Sequence variants of a minibinder against a DUF4286 protein

The target was a DUF4286 domain-containing protein from Xanthomonadales.

Target sequence: MSAGVVYEVNLDLDAAIADDYRAWLGPHTREILALPGFLEARIHTQLDPPAEPGRVRLSVRYRLDRQESLDAYVRDHAPRMRADAVARFGDRFSATRRVLRED

Starting binder sequence: NLSRAEREAIFRREVEIEREALEREQAKINAAIDEATKGGDSILRFELHERVADAFEKILKKKVRELREKYYDQ

Co-folded model of the target and the binder:
Amino acid sequence: MSAGVVYEVNLDLDAAIADDYRAWLGPHTREILALPGFLEARIHTQLDPPAEPGRVRLSVRYRLDRQESLDAYVRDHAPRMRADAVARFGDRFSATRRVLRED
Amino acid sequence: NLSRAEREAIFRREVEIEREALEREQAKINAAIDEATKGGDSILRFELHERVADAFEKILKKKVRELREKYYDQ
Repeated sequence: MSAGVVYEVNLDLDAAIADDYRAWLGPHTREILALPGFLEARIHTQLDPPAEPGRVRLSVRYRLDRQESLDAYVRDHAPRMRADAVARFGDRFSATRRVLRED
Repeated sequence: NLSRAEREAIFRREVEIEREALEREQAKINAAIDEATKGGDSILRFELHERVADAFEKILKKKVRELREKYYDQ
């Protein structure tokens, strides 16, 4: 049985769109959470290191039951989910991602 | 001579057309990755899908920027 995983999405936002991004992000993460294998999603505002002037940094941590569920998400759903953000916010945000195994 | 609302609607429609085209291309690449890694290393397959998703995200950002310039920067 595969160990649980955390999919961490770290966001750097133009402060001018941060309120709109947060408003969009809630429903967006709930949509992802409904997909197979997603157990929990939590949104955090990064406090340290602080965001650069004019920027806001968020972190979204998705907890999943196993790696195979995350693989399916990236194969089957991430293209649409990532494109939704870009279509709405253009290049006023960036994202970096990492995957962690729960020990 | 288009109104602001008309420009916004056309911009949104063209962004959607680009998004749909890129998703179709990405699906082809992901299918090829799945076939090439069949029976192999699932971590490599995941990493390849992630890199492809990141590349397409950057491509779409460039297209959105170009469309904004077309409809809003004159």

All structures and binding changes described here were predicted by a computational model, not observed in experiments.

1. With K61N in its second helix, the binder was predicted to form the complex less readily. Lys61 had lain against the target's Val86, Asp91 and Phe93 and hydrogen-bonded to the Phe93 backbone. The shorter asparagine kept Asp91 and bonded to the backbone of neighboring Gly90, but reached neither hydrophobic residue. That lost packing probably explained the setback, and the starting design remained the parent sequence.

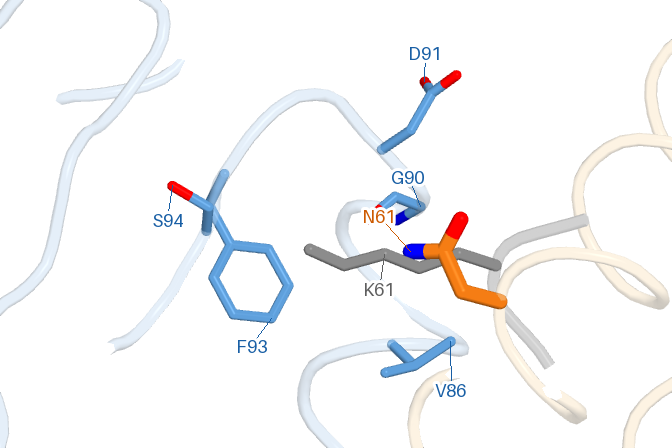
K61N near target Val86, Gly90, Asp91 and Phe93, with the old side chain gray, the new one orange and target residues blue. Dashes in these pictures mark polar contacts in a single prediction; the text counts only contacts that most of the models share.

2. In the E23I variant, predicted recognition of the target was better. Glu23, in the binder's first helix, had rested on target Arg80 without forming a salt bridge. Isoleucine touched both Arg80 and Pro79, suggesting that this spot suited a nonpolar group able to cover the proline ring and the arginine's carbon chain. E23I entered the parent sequence.

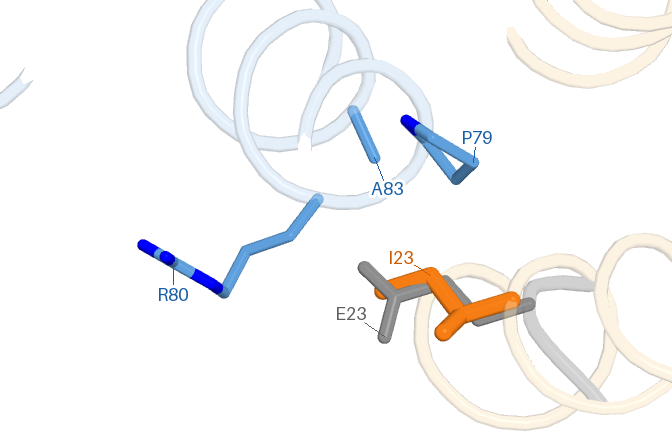
E23I beside target Pro79, Arg80 and Ala83.

3. The bottom line on A53I, in the second helix, was essentially unchanged predicted binding. Alanine had touched only target Arg82, whereas isoleucine also reached Ala78 and Pro79. Meanwhile, binder Asn30 lost a hydrogen bond to the backbone of target Arg75, which may have offset the extra packing. Ala53 stayed.

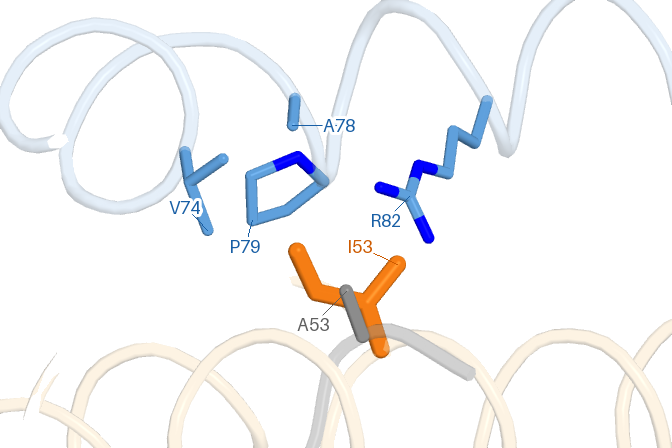
A53I with target Ala78, Pro79 and Arg82.

4. When the first helix received R19K, the modelled complex formed more readily. Like arginine, lysine contacted target Ala83 and paired with Asp84, although its charge sat close to that of Arg80. Binder Glu20 gained a salt bridge to that same arginine, and binder Lys61 reached target Gly90, so the benefit may have been indirect. R19K was carried forward.

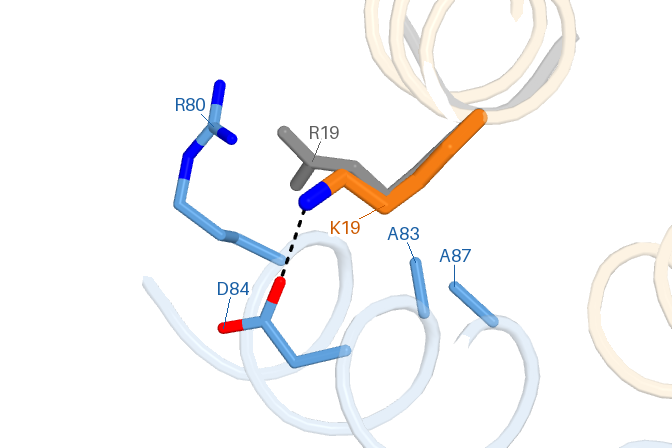
R19K among target Arg80, Ala83 and Asp84.

5. In the variant combining R12F, Q26H, D34W and E57Y, computed recognition was poorer. On the binder's first helix, Phe12 gave up a hydrogen bond to the target's Ala87 backbone, His26 stayed on target Pro79, and Trp34 settled against target Asp71 and Arg75. On the second, Tyr57 reached target Phe93 but lost the glutamate's salt bridge to Arg97. The missing polar links plausibly outweighed the aromatic packing, though no mutation was tested alone. None was kept.

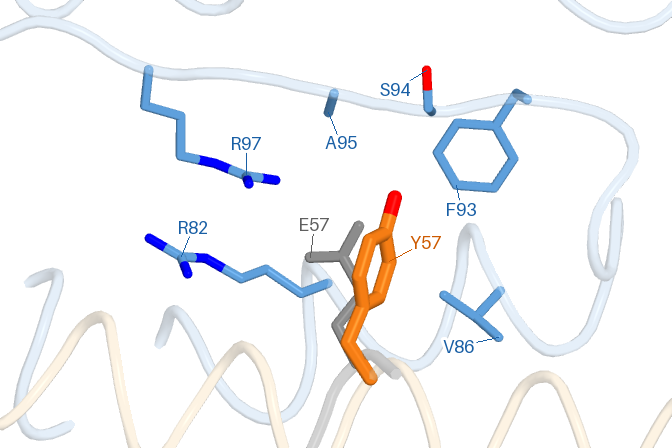
E57Y near target Val86, Phe93 and Arg97.

6. For I23W, Q26Y, A53I and L60M together, the bottom line was much poorer predicted binding. The binder's Trp23, Tyr26 and Ile53 all met target Pro79, while Trp23 and Met60 both lost their predecessors' contact with target Ala83. Three enlarged side chains around one proline may have crowded the interface, but the contacts did not single out a cause. The parent sequence stood.

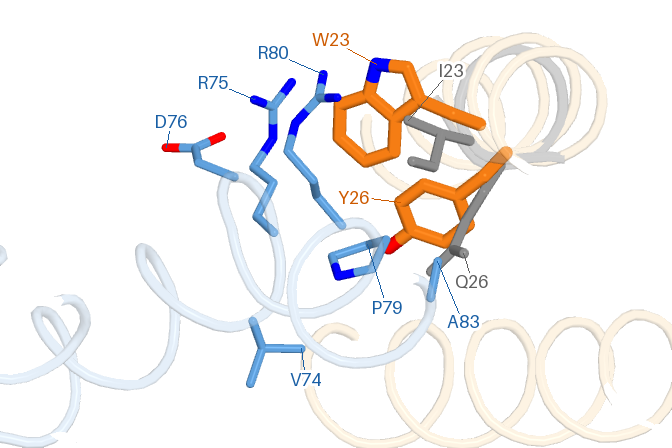
I23W and Q26Y around target Pro79, Arg80 and Ala83.

7. A binder carrying K19R, E20A, F46W and A53T was expected to form the complex far less readily. Arg19 reversed the earlier favorable mutation, and Ala20 could not pair with target Arg80. On the second helix, Trp46 kept the phenylalanine's partners and Thr53 added target Ala78, but Asp54 lost its salt bridge to target Arg82. Weaker charge pairing at both arginines was a plausible cause, and the whole set was dropped.

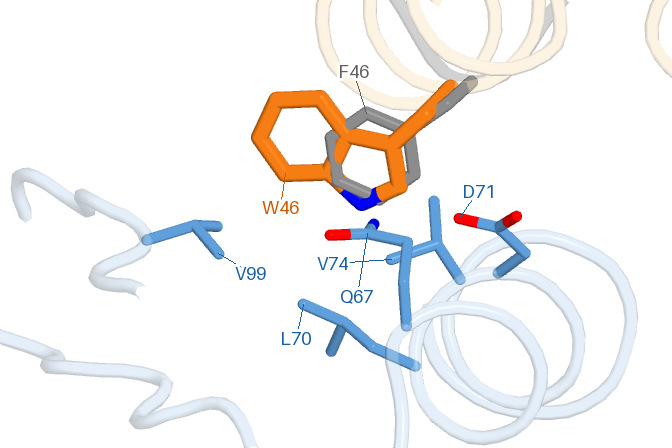
F46W facing target Leu70, Asp71, Val74 and Val99.

8. In the F46V variant, predicted recognition was intact. Binder Phe46 had covered the target's Leu70, Asp71, Val74 and Val99, and valine retained only Asp71 and Val74. Either the ring contributed little, or a new salt bridge between binder Glu57 and target Arg82 compensated. With no clear gain, the parent sequence kept Phe46.

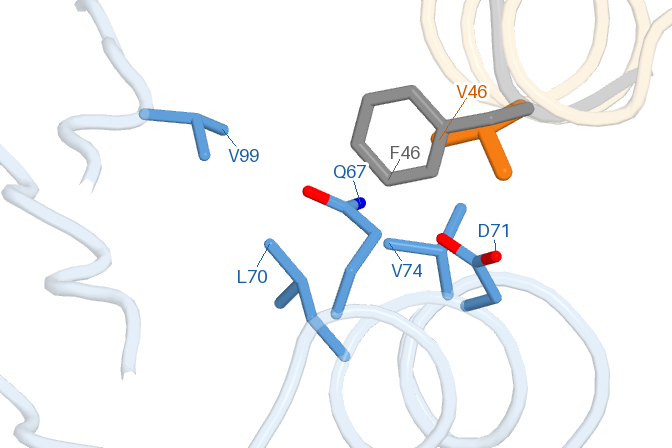
F46V with target Leu70, Asp71, Val74 and Val99.

9. The combination of K19D, D34E and V64F came down to poorer predicted binding. Binder Asp19 still touched target Ala83, but an acid could not replace lysine's salt bridge to Asp84. Binder Glu34 gained a bridge to target Arg75, and binder Phe64 sat more fully against target Val86, Ala87 and Gly90. The charge reversal was the likeliest liability, although it was not isolated. All three were left behind.

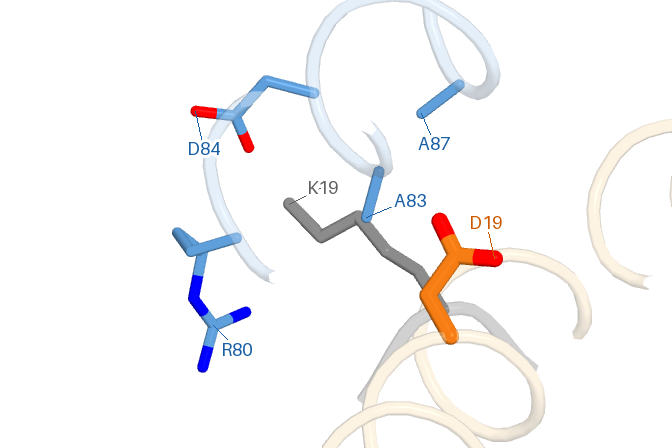
K19D near target Arg80, Ala83 and Asp84.

10. With F46Y, the complex was predicted to form about as readily as before. Tyrosine preserved the packing against target Leu70, Asp71, Val74 and Val99 and added a backbone hydrogen bond with Asp71. Binder Arg45 and His49 also engaged that aspartate, while binder Glu50 lost its bond to target Tyr7. New polar contacts must repay the cost of shedding water, which may be why they brought no net gain. The parent sequence was unchanged.

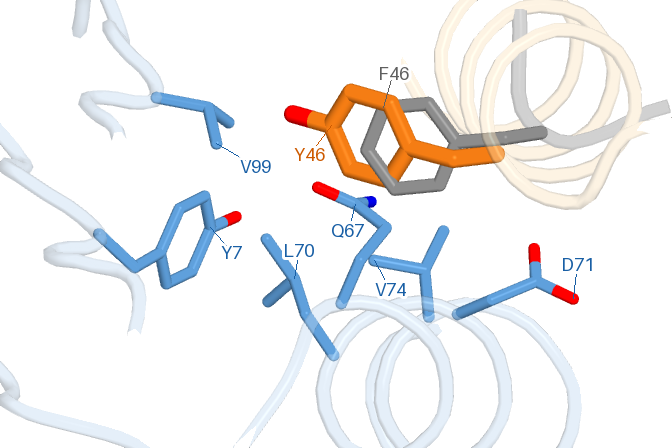
F46Y alongside target Tyr7, Leu70, Asp71 and Val74.

11. In the variant with L60V, K61L and V64L, all on the second helix, modelled recognition was poorer. The shorter Val60 held target Val86 but lost Ala83. Leu61 lost both packing and hydrogen bonding to target Phe93, and Leu64 only grazed the target, as valine had. Reduced reach at binder positions 60 and 61 seemed a reasonable explanation, and the set was not adopted.

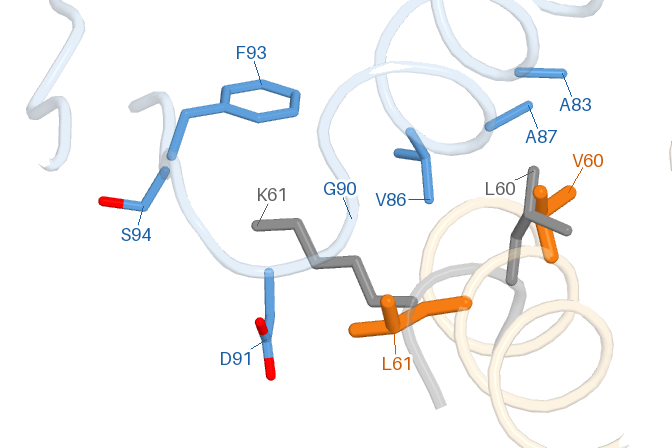
K61L and L60V opposite target Ala83, Val86, Asp91 and Phe93.

12. The bottom line on K61M was that predicted binding was about the same. Methionine could not make lysine's hydrogen bond to the target's Phe93 backbone, yet it still lay along Val86, Asp91 and Phe93. Set beside the asparagine and leucine variants, this suggested that reaching Phe93 mattered more than the charge or the bond. Lys61 was retained.

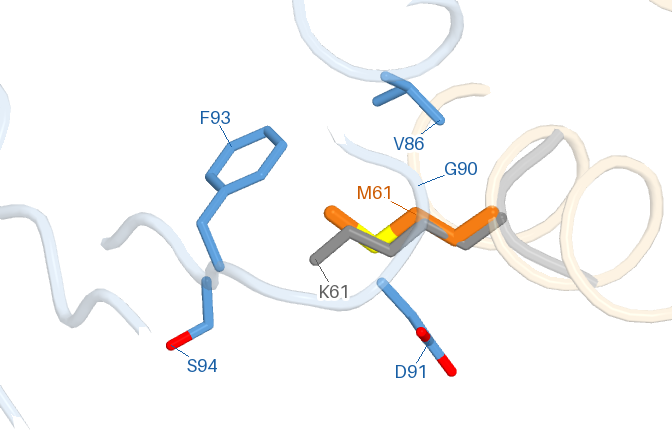
K61M beside target Val86, Asp91 and Phe93.

13. After V15I in the first helix, the computed complex formed about as readily. Both side chains touched target Ala87, and no other contact changed. The extra carbon apparently found nothing more to cover, and Val15 remained.

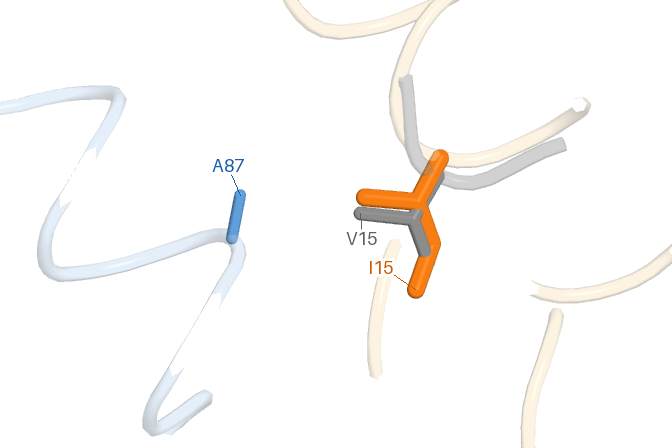
V15I next to target Ala87.

14. In the variant bearing D34L, E50Q, D54E and E57F, predicted recognition was far poorer. Binder Leu34, like the aspartate before it, only brushed target Arg75. Target Arg82 lost its salt bridges, since binder Gln50 offered just a neutral hydrogen bond and binder Glu54 hardly touched it. Binder Phe57 gained target Phe93 but gave up the bridge to Arg97. Stripping acidic partners from these arginines probably drove the decline, though the individual costs were unresolved. The parent sequence stayed as it was.

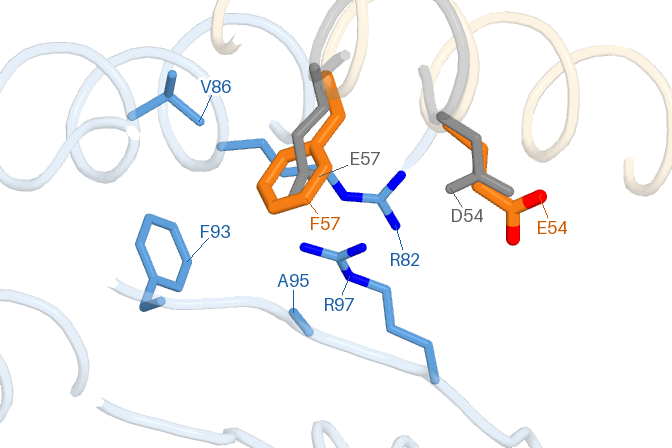
E57F and D54E near target Arg82, Phe93 and Arg97.

15. For Q26W, H49N and Y72L, the upshot was improved predicted binding. Binder Trp26 extended from target Pro79 to Arg82, offering a broad ring to both. On the second helix, Asn49 touched target Val74 where histidine had touched Arg75, and position 72 had no lasting target contact before or after. Binder Arg45 also gained a salt bridge to target Asp71. The credit could not be divided, and all three mutations entered the parent sequence.

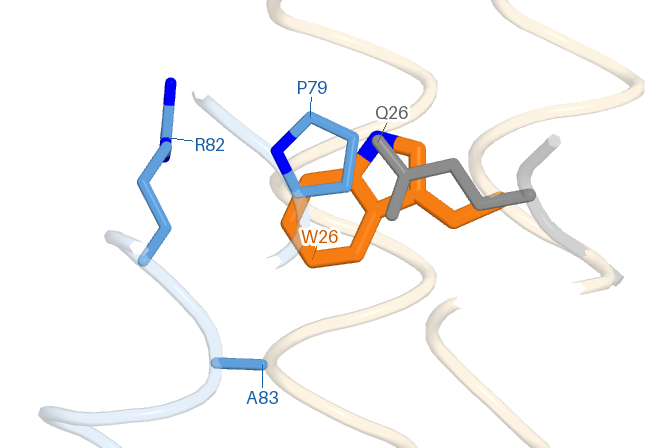
Q26W with target Pro79, Arg82 and Ala83.

16. When that binder underwent W26A, I43A, F46Y and F56V, the complex was predicted to form more readily. Binder Ala26 kept target Pro79 but released Arg82. On the second helix, Val56 reached that proline, whereas phenylalanine had made no stable target contact. Tyr46 kept target Leu70 and traded Gln67 and Val99 for Asp71 and Val74, while position 43 stayed off the interface. Binder Ala53 also gained target Ala78. Smaller side chains may have let the helices settle differently, though no mutation could be credited alone. All four were kept.

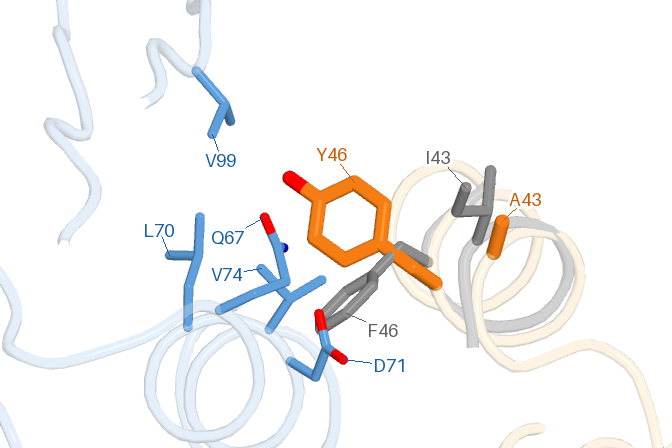
F46Y and I43A with target Leu70, Asp71 and Val74, the old binder superimposed on the new pose.

Variant 16 was the best overall, with far better predicted binding than the starting design. It differed from the start by R19K, E23I, Q26A, I43A, F46Y, H49N, F56V and Y72L, and its interface was modelled with confidence.

Final binder sequence: NLSRAEREAIFRREVEIEKEALIREAAKINAAIDEATKGGDSALRYELNERVADAVEKILKKKVRELREKYLDQ

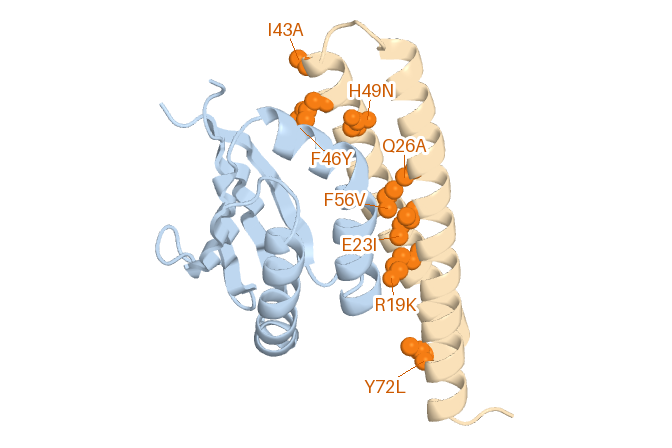
The whole final complex, with the target pale blue, the binder pale orange and side chains that differ from the start as orange spheres.

The predictions favored modest nonpolar side chains against the target's helical surface from Ala78 to Ala87, supplied by binder Val15, Ile23, Ala26, Ala53, Val56 and Leu60. Around these they favored complementary charges, with binder Lys19 and Arg65 facing target Asp84 and Asp91, and binder Glu20, Glu50 and Glu57 facing target Arg80, Arg82 and Arg97, respectively. Binder position 61 did best with a long, flexible side chain, lysine or methionine, that reached target Phe93. Binder position 46 was more forgiving, accepting phenylalanine, tyrosine or valine against target Val74.

The predictions argued against shortening binder residue 61. Less certainly, because the mutations came in groups, they also disfavored an acid at binder position 19, a shorter residue at 60, and removal of the acids facing the target's arginines. Near target Pro79, one large ring appeared in a favored variant, but several enlarged side chains together appeared in a strongly disfavored one.